User: A nanobody has to cover exposed hydrophobic side chains while satisfying the polar backbone beside them. That is the problem posed by this site on a putative restriction endonuclease domain-containing protein from Cyanophyceae.

Target: MTTVLNLKPLQDKMQEYLASGLRLGWLINYQDRQVEIYREGTGVDVVAMPVVLSGEEILPGFRLEIL

Starting nanobody: QVQLVESGGGLVQPGGSLRLSCAASGSTSSFFARGWYRQAPGKQRELVAHIFDNGITNYADSVKGRFTISRDNAKNTVYLQMNSLKPEDTAVYYCNELEQEGGVIRPFGGGGYNSWGQGTQVTVSS

Computed backbone of the complex, before any changes:
Amino acid sequence: MTTVLNLKPLQDKMQEYLASGLRLGWLINYQDRQVEIYREGTGVDVVAMPVVLSGEEILPGFRLEIL
Amino acid sequence: QVQLVESGGGLVQPGGSLRLSCAASGSTSSFFARGWYRQAPGKQRELVAHIFDNGITNYADSVKGRFTISRDNAKNTVYLQMNSLKPEDTAVYYCNELEQEGGVIRPFGGGGYNSWGQGTQVTVSS
Repeated sequence: MTTVLNLKPLQDKMQEYLASGLRLGWLINYQDRQVEIYREGTGVDVVAMPVVLSGEEILPGFRLEIL
Repeated sequence: QVQLVESGGGLVQPGGSLRLSCAASGSTSSFFARGWYRQAPGKQRELVAHIFDNGITNYADSVKGRFTISRDNAKNTVYLQMNSLKPEDTAVYYCNELEQEGGVIRPFGGGGYNSWGQGTQVTVSS
């Protein structure tokens, strides 16, 4: 099993944040080299690294490059 | 719970300088990045500058060479030194941050998740 230990608690925490009003958040999984992008109302997107994460309309102009 | 408060704005003449402060109170997580955004009347809010927890900085092209972002960890404060101010810099300046806990990164502003504080007005006029 090559999954990151304790990933499920972090995923649960992200869902709690969404329920509390979070509109954009990232769960960065360096072990599996992927990012889970949490957005209000649209579910979770999973993208592989390398990736450029955008702040979208929440933090306009913010970008984070992960190689 | 973290609260971010902006201060240091004012009225200055073109070519003048101001230093903005973004002070944080409370701290249950470390910040991943903290930055300054601005919004002029009738325009979209835009990123001005940010500083990562590892000290790396980034600037919008329009302010590069004139503005400097820095931090004072002892005061839990991030500063924006603005030099050679132009009328185009007139805006309300807001502070916001990305907080991190484990692998989780999320925006947190002065009023909570995905929110903005009142900001601090910068006016550059003769």

Numbering is sequential along each chain, not an antibody scheme. How does the binder sit?

Reply: Its CDR3 pairs with the target strand at W26 and I28 and reaches the helix bearing Y17. CDR1, CDR2 and framework residues help cover the target's L59 to L64 stretch. All structures and binding outcomes here are predicted, not measured. Each variant is compared with the parent sequence, the best design so far.

User: In CDR3, V104 touches target L10, M14 and Y17. Is V104I predicted to strengthen or weaken binding?

Reply: Predicted to strengthen it greatly, so it enters the parent sequence. Isoleucine meets target K13, M14 and Y17, and binder E101 gains a hydrogen bond to that tyrosine. The extra carbon probably fits the helical surface better.

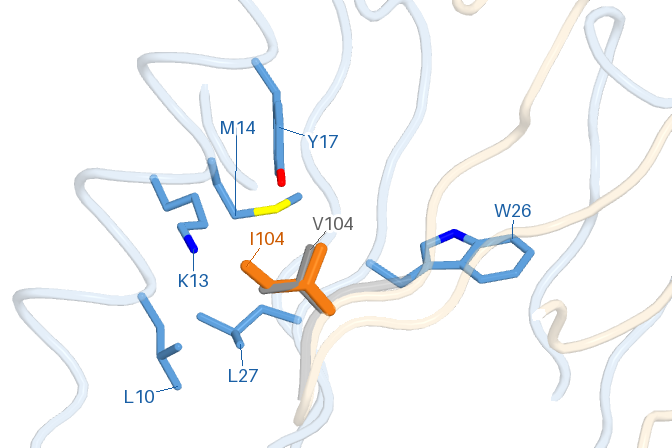
V104I beside target L10, K13, M14 and Y17, with the old side chain gray, the new orange and the target blue. Each close-up shows one of several predicted models, with close polar atoms joined by dashes; the discussion ignores those that don't recur across predictions.

User: F52 in CDR2 contacts target F62 and L64, while L98 in CDR3 contacts target W26, L59 and F62. Does F52Y with L98G reduce binding?

Reply: Yes, predicted binding drops sharply. Neither new residue holds a contact, and the binder moves, losing L47's backbone bond to target P60. Glycine probably leaves a hydrophobic gap, though the tyrosine may contribute.

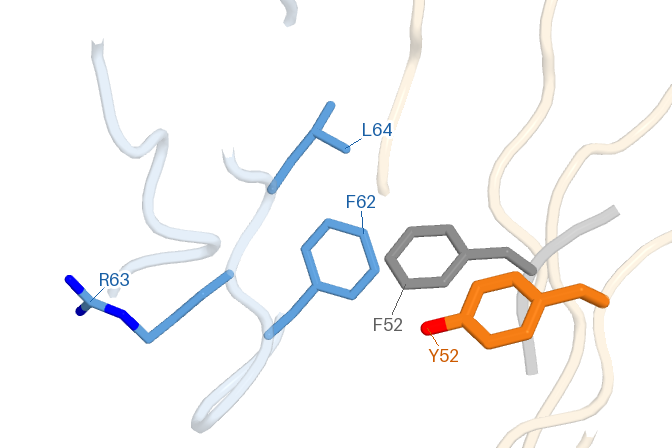
F52Y near target F62, R63 and L64.

User: Besides F52's contacts, CDR3's G103 bonds backbone to backbone with target I28, and N114 with the backbone of target G21 and R23. Is the interaction likely to be reinforced by F52N, G103S and N114S?

Reply: No, it is predicted to be undermined. Serine 103 keeps the backbone bond, but positions 52 and 114 disengage, and binder Y113 leaves target Y17 and L22. Those losses are the likelier cause.

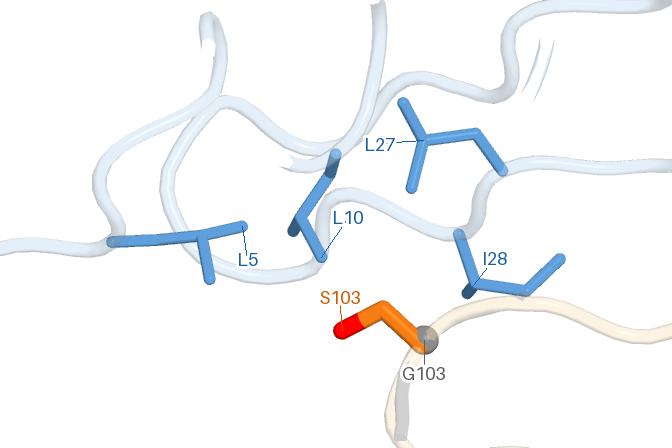
G103S near target L10, L27 and I28.

User: L98 lies against target W26, L59 and F62, and E101 hydrogen-bonds to target Y17. Is L98D with E101R likely to hurt?

Reply: Yes, badly in the prediction, which finds no reliable placement. Aspartate would bury a charge among hydrophobic groups, and arginine might repel target K13, so either could be responsible.

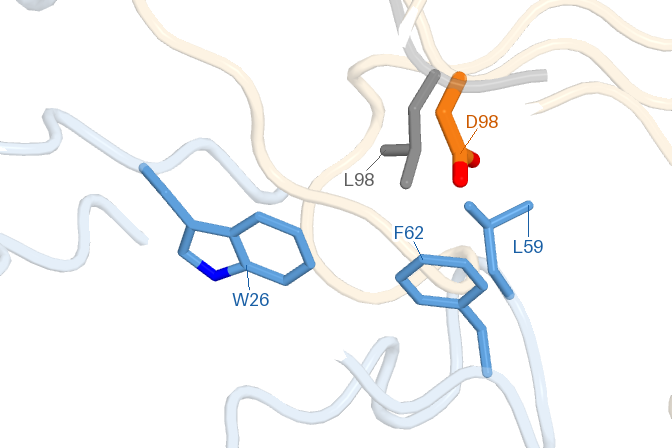
L98D overlaid on the parent's pose, with target W26, L59 and F62.

User: I104 touches target K13, M14 and Y17, and N114 holds the target backbone at G21 and R23. Would I104V with N114D strengthen or weaken binding?

Reply: They are predicted to weaken it. Valine no longer reaches target K13, and aspartate loses the backbone bonds, plausibly because it lacks asparagine's hydrogen-bond donor.

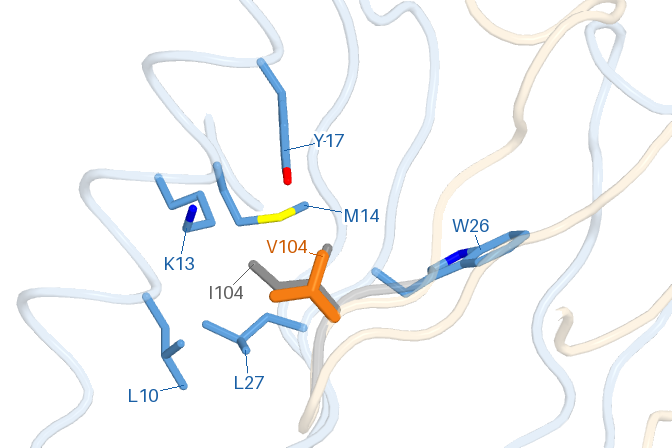
I104V beside target K13, M14 and Y17.

User: A33 in CDR1 touches target F62, E99 in CDR3 has no stable contact, and N114 makes those backbone bonds. Do A33Y, E99S and N114D reduce binding?

Reply: Yes, predicted binding falls steeply. Aspartate now bonds to target Y17, but positions 33 and 99 hold nothing, and the repositioned framework loses contacts with target P60 and G61. Tyrosine may be too large for alanine's place.

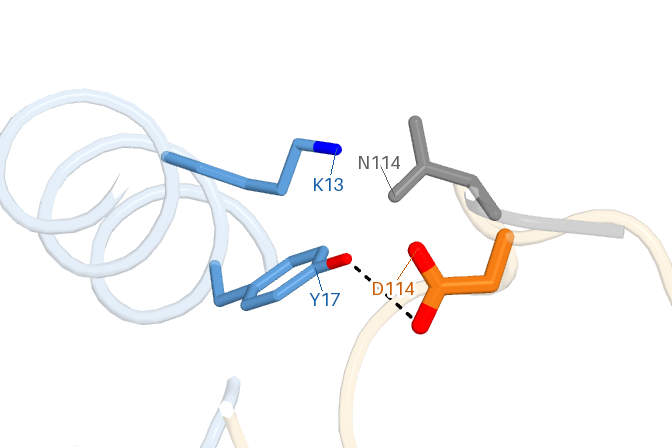
N114D near target K13 and Y17, with the old binder overlaid on the new pose.

User: E101 hydrogen-bonds to target Y17. Is E101L likely to reinforce the interaction?

Reply: No, the prediction is weaker binding. Leucine only grazes that tyrosine. It can neither accept a hydrogen bond nor complement nearby target K13, which probably explains the loss.

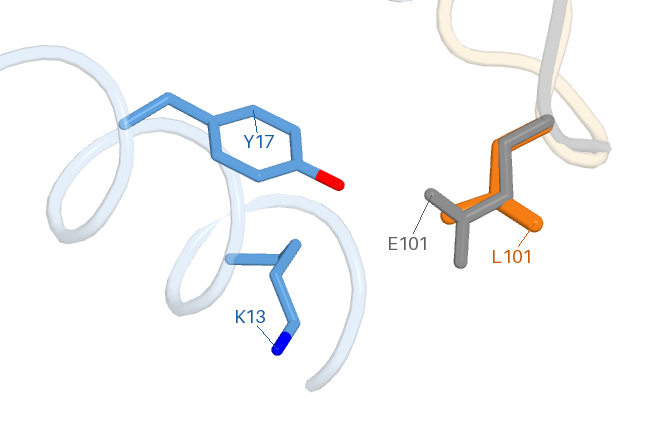
E101L beside target K13 and Y17.

User: P107 in CDR3 rests against target I58 and L59. Is P107F likely to hurt?

Reply: Yes, it is predicted to. Phenylalanine keeps those contacts and adds backbone bonds to target R23 and L24. However, binder F108 moves onto target Y17 and G21 as Y113 leaves them, and N96 loses target L59. The rearrangement apparently costs more than it gains.

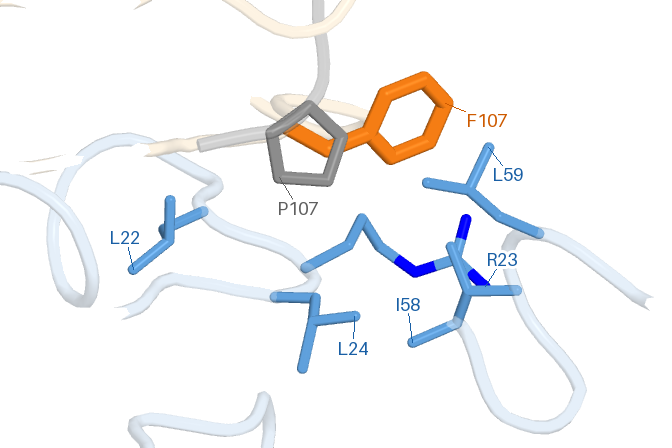
P107F among target R23, L24, I58 and L59.

User: G103 pairs with the backbone of target I28. I105 pairs with that of target W26 and touches both side chains. Do G103F and I105D strengthen or weaken binding?

Reply: They are predicted to weaken it severely, leaving no credible docking. A charge against that nonpolar strand surface is probably costly, and phenylalanine may crowd the pairing.

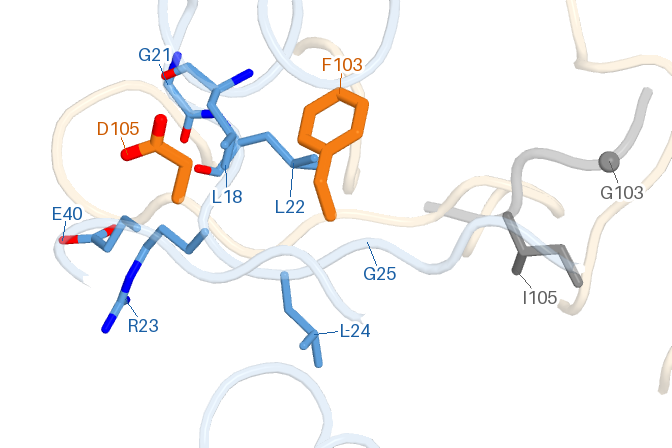
I105D and G103F overlaid on the parent's pose, with target L22, R23, L24 and G25.

User: F32 in CDR1 touches target L64, I105 covers target W26 and I28, and N114 bonds to target G21 and R23. Do F32D, I105Y and N114Q reduce binding?

Reply: Yes, substantially in the model. Tyrosine preserves the strand contacts, but positions 32 and 114 detach, and the binder slides, parting L98 from target L59. Several anchors go together, so no single replacement can be blamed.

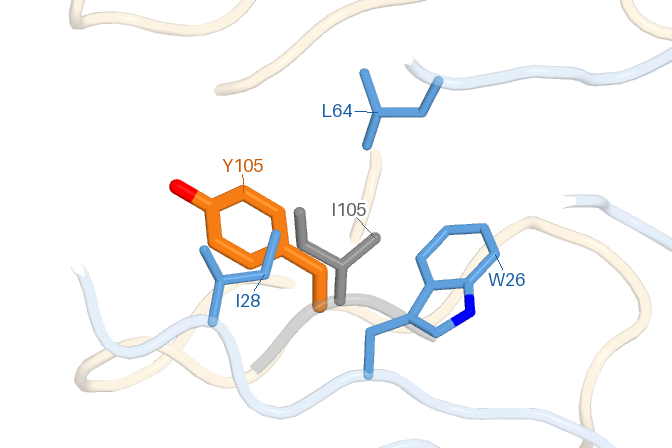
I105Y beside target W26, I28 and L64.

User: In CDR3, Q100 has no lasting contact, while Y113 lies against target Y17, G21 and L22. Is Q100R with Y113E likely to reinforce the interaction?

Reply: Yes, it is predicted to, and both join the parent sequence. Arginine stays unengaged and glutamate only brushes target R23. Binder G110 gains a backbone bond to that residue, while N114 stops leaning on it. The loop may settle better, but the contacts don't clearly explain the gain.

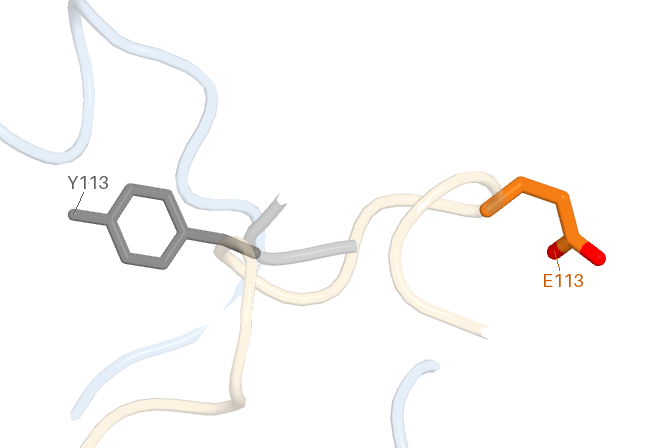
Y113E with the old binder overlaid on the new pose and no target residue close enough to draw.

User: F32 still touches target L64, and I105 target W26 and I28. Is F32I with I105Y likely to hurt?

Reply: Yes, the predicted loss is large, with no dependable pose. Both positions remain largely hydrophobic, so shape probably matters too.

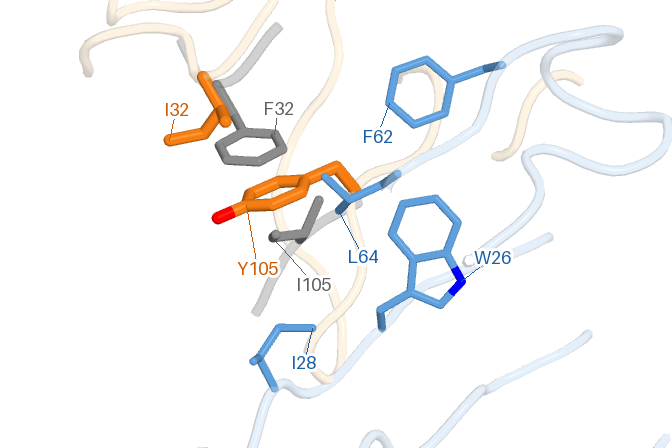
I105Y and F32I overlaid on the parent's pose, with target W26, I28, F62 and L64.

User: Take those same positions plus CDR3's G110, which bonds to the backbone of target R23. Do F32W, I105Q and G110N strengthen or weaken binding?

Reply: They are predicted to weaken it greatly, and the binder's placement becomes uncertain. Glutamine may suit the nonpolar strand surface poorly, though extra bulk at 32 or lost flexibility at 110 could also matter.

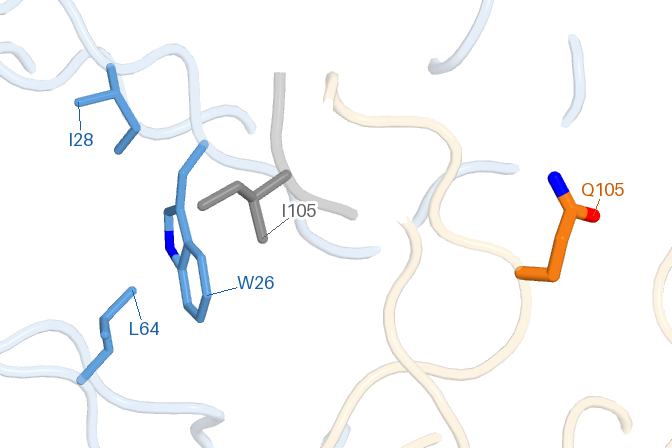
I105Q overlaid on the parent's pose, with target W26, I28 and L64.

User: A33 now just grazes target F62, and G111 in CDR3 grazes target R23 and I58. Does A33G with G111Y reduce binding?

Reply: Yes, heavily in the prediction, with no convincing complex. Such faint contacts explain little. Tyrosine may not fit the loop, or glycine may loosen CDR1.

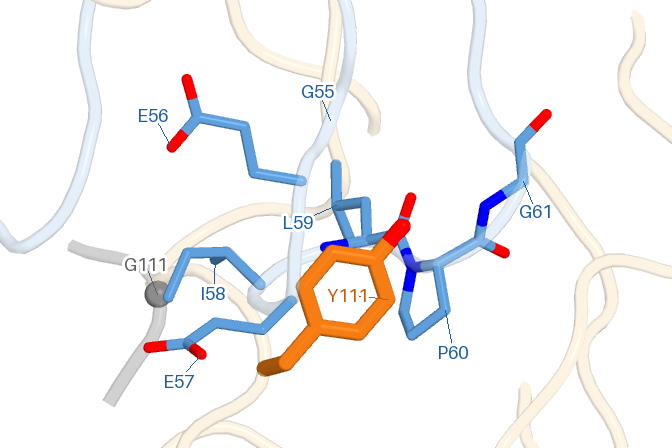
G111Y overlaid on the parent's pose, with target E57, I58, L59 and P60.

User: P107 currently touches target I58. Is P107V likely to reinforce the interaction?

Reply: No, predicted binding stays about the same, and the parent sequence keeps proline. Valine touches target L24, W26 and L59 and bonds to the L24 backbone. Binder F108 gains backbone bonds to target R23 and L24, while G110 loses its own. The changes seem to cancel.

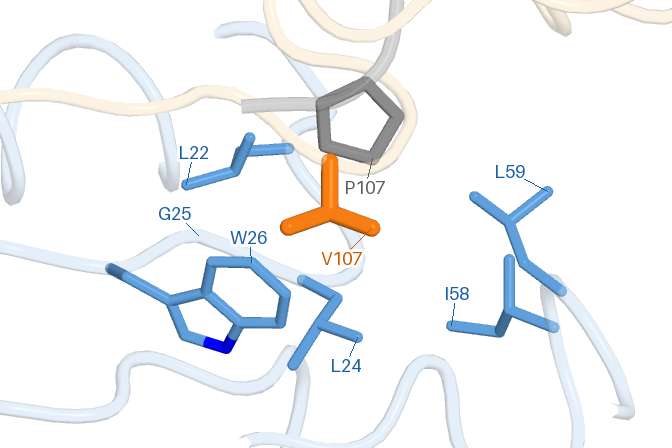
P107V among target L24, W26, I58 and L59.

User: F52 contacts target F62 and L64, G103 pairs with target I28, and CDR3's G112 skims target R23. Are F52Y, G103P and G112Y likely to hurt?

Reply: Yes, predicted binding is far weaker. The binder docks differently, with Y52 at target Q15 and V44, P103 at target D32, and Y112 free. Proline lacks a backbone NH and may disrupt the strand pairing, though its effect isn't isolated.

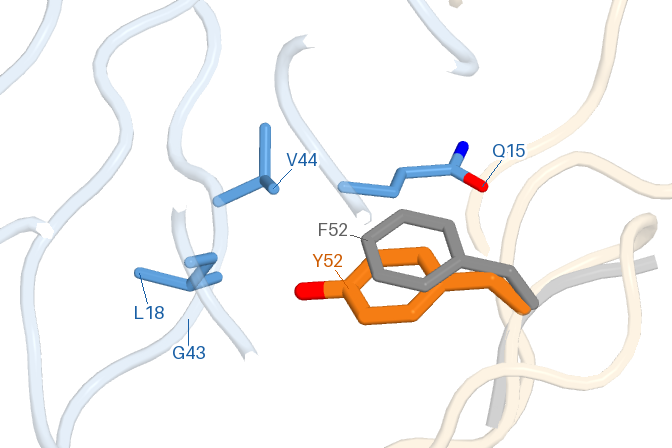
F52Y near target Q15 and V44, with the old binder overlaid on the new pose.

User: H50 in CDR2 touches target F62, G103 pairs with target I28, and G112 skims target R23. Do H50W, G103V and G112Q strengthen or weaken binding?

Reply: They are predicted to strengthen it, and all are kept. Tryptophan covers target L59 and F62. Valine retains the backbone bond and adds contact with target L27 and I28. Glutamine bonds to the backbone of target G21 and lies along R23.

Binder Y37 gains bonds to the backbone of target L59 and P60, although L47 loses its P60 bond and F52 leaves target L64. Fuller hydrophobic coverage and the new polar contacts may share the credit.

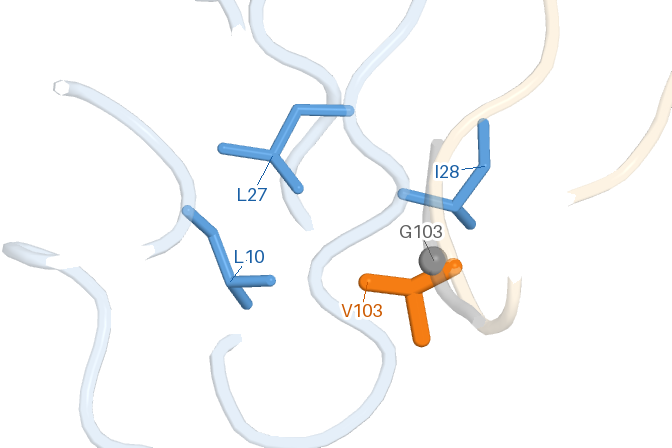
G103V beside target L10, L27 and I28.

User: Which design comes out best overall?

Reply: The one carrying H50W, Q100R, G103V, V104I, G112Q and Y113E. It is predicted to bind far better than the start, with a confidently modelled interface.

Final sequence: QVQLVESGGGLVQPGGSLRLSCAASGSTSSFFARGWYRQAPGKQRELVAWIFDNGITNYADSVKGRFTISRDNAKNTVYLQMNSLKPEDTAVYYCNELEREGVIIRPFGGGQENSWGQGTQVTVSS

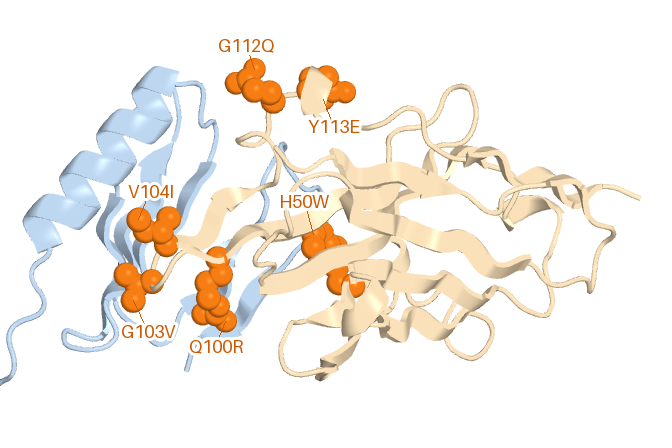
The final complex, with the target pale blue, the binder pale orange and side chains differing from the start as orange spheres.

User: What does this target want from a binder?

Reply: The predictions favor a CDR3 whose backbone pairs with target W26 and I28 through positions 105 and 103, with branched hydrophobic side chains at both and isoleucine at 104 against the helix. They favor binder F32, W50, F52 and L98 over the patch formed by target W26, L59, F62 and L64, supported by framework Y37, L47 and W116.

At the edge, they favor glutamate at 101 for target K13 and Y17, proline or valine at 107, and a glycine-rich loop with hydrogen-bonding groups for target G21 and R23. They disfavor leucine at 101 and phenylalanine at 107. On less direct evidence from combined replacements, avoid charges or gaps in the hydrophobic patch, proline in the paired strand, and bulky rings at 33 or 111.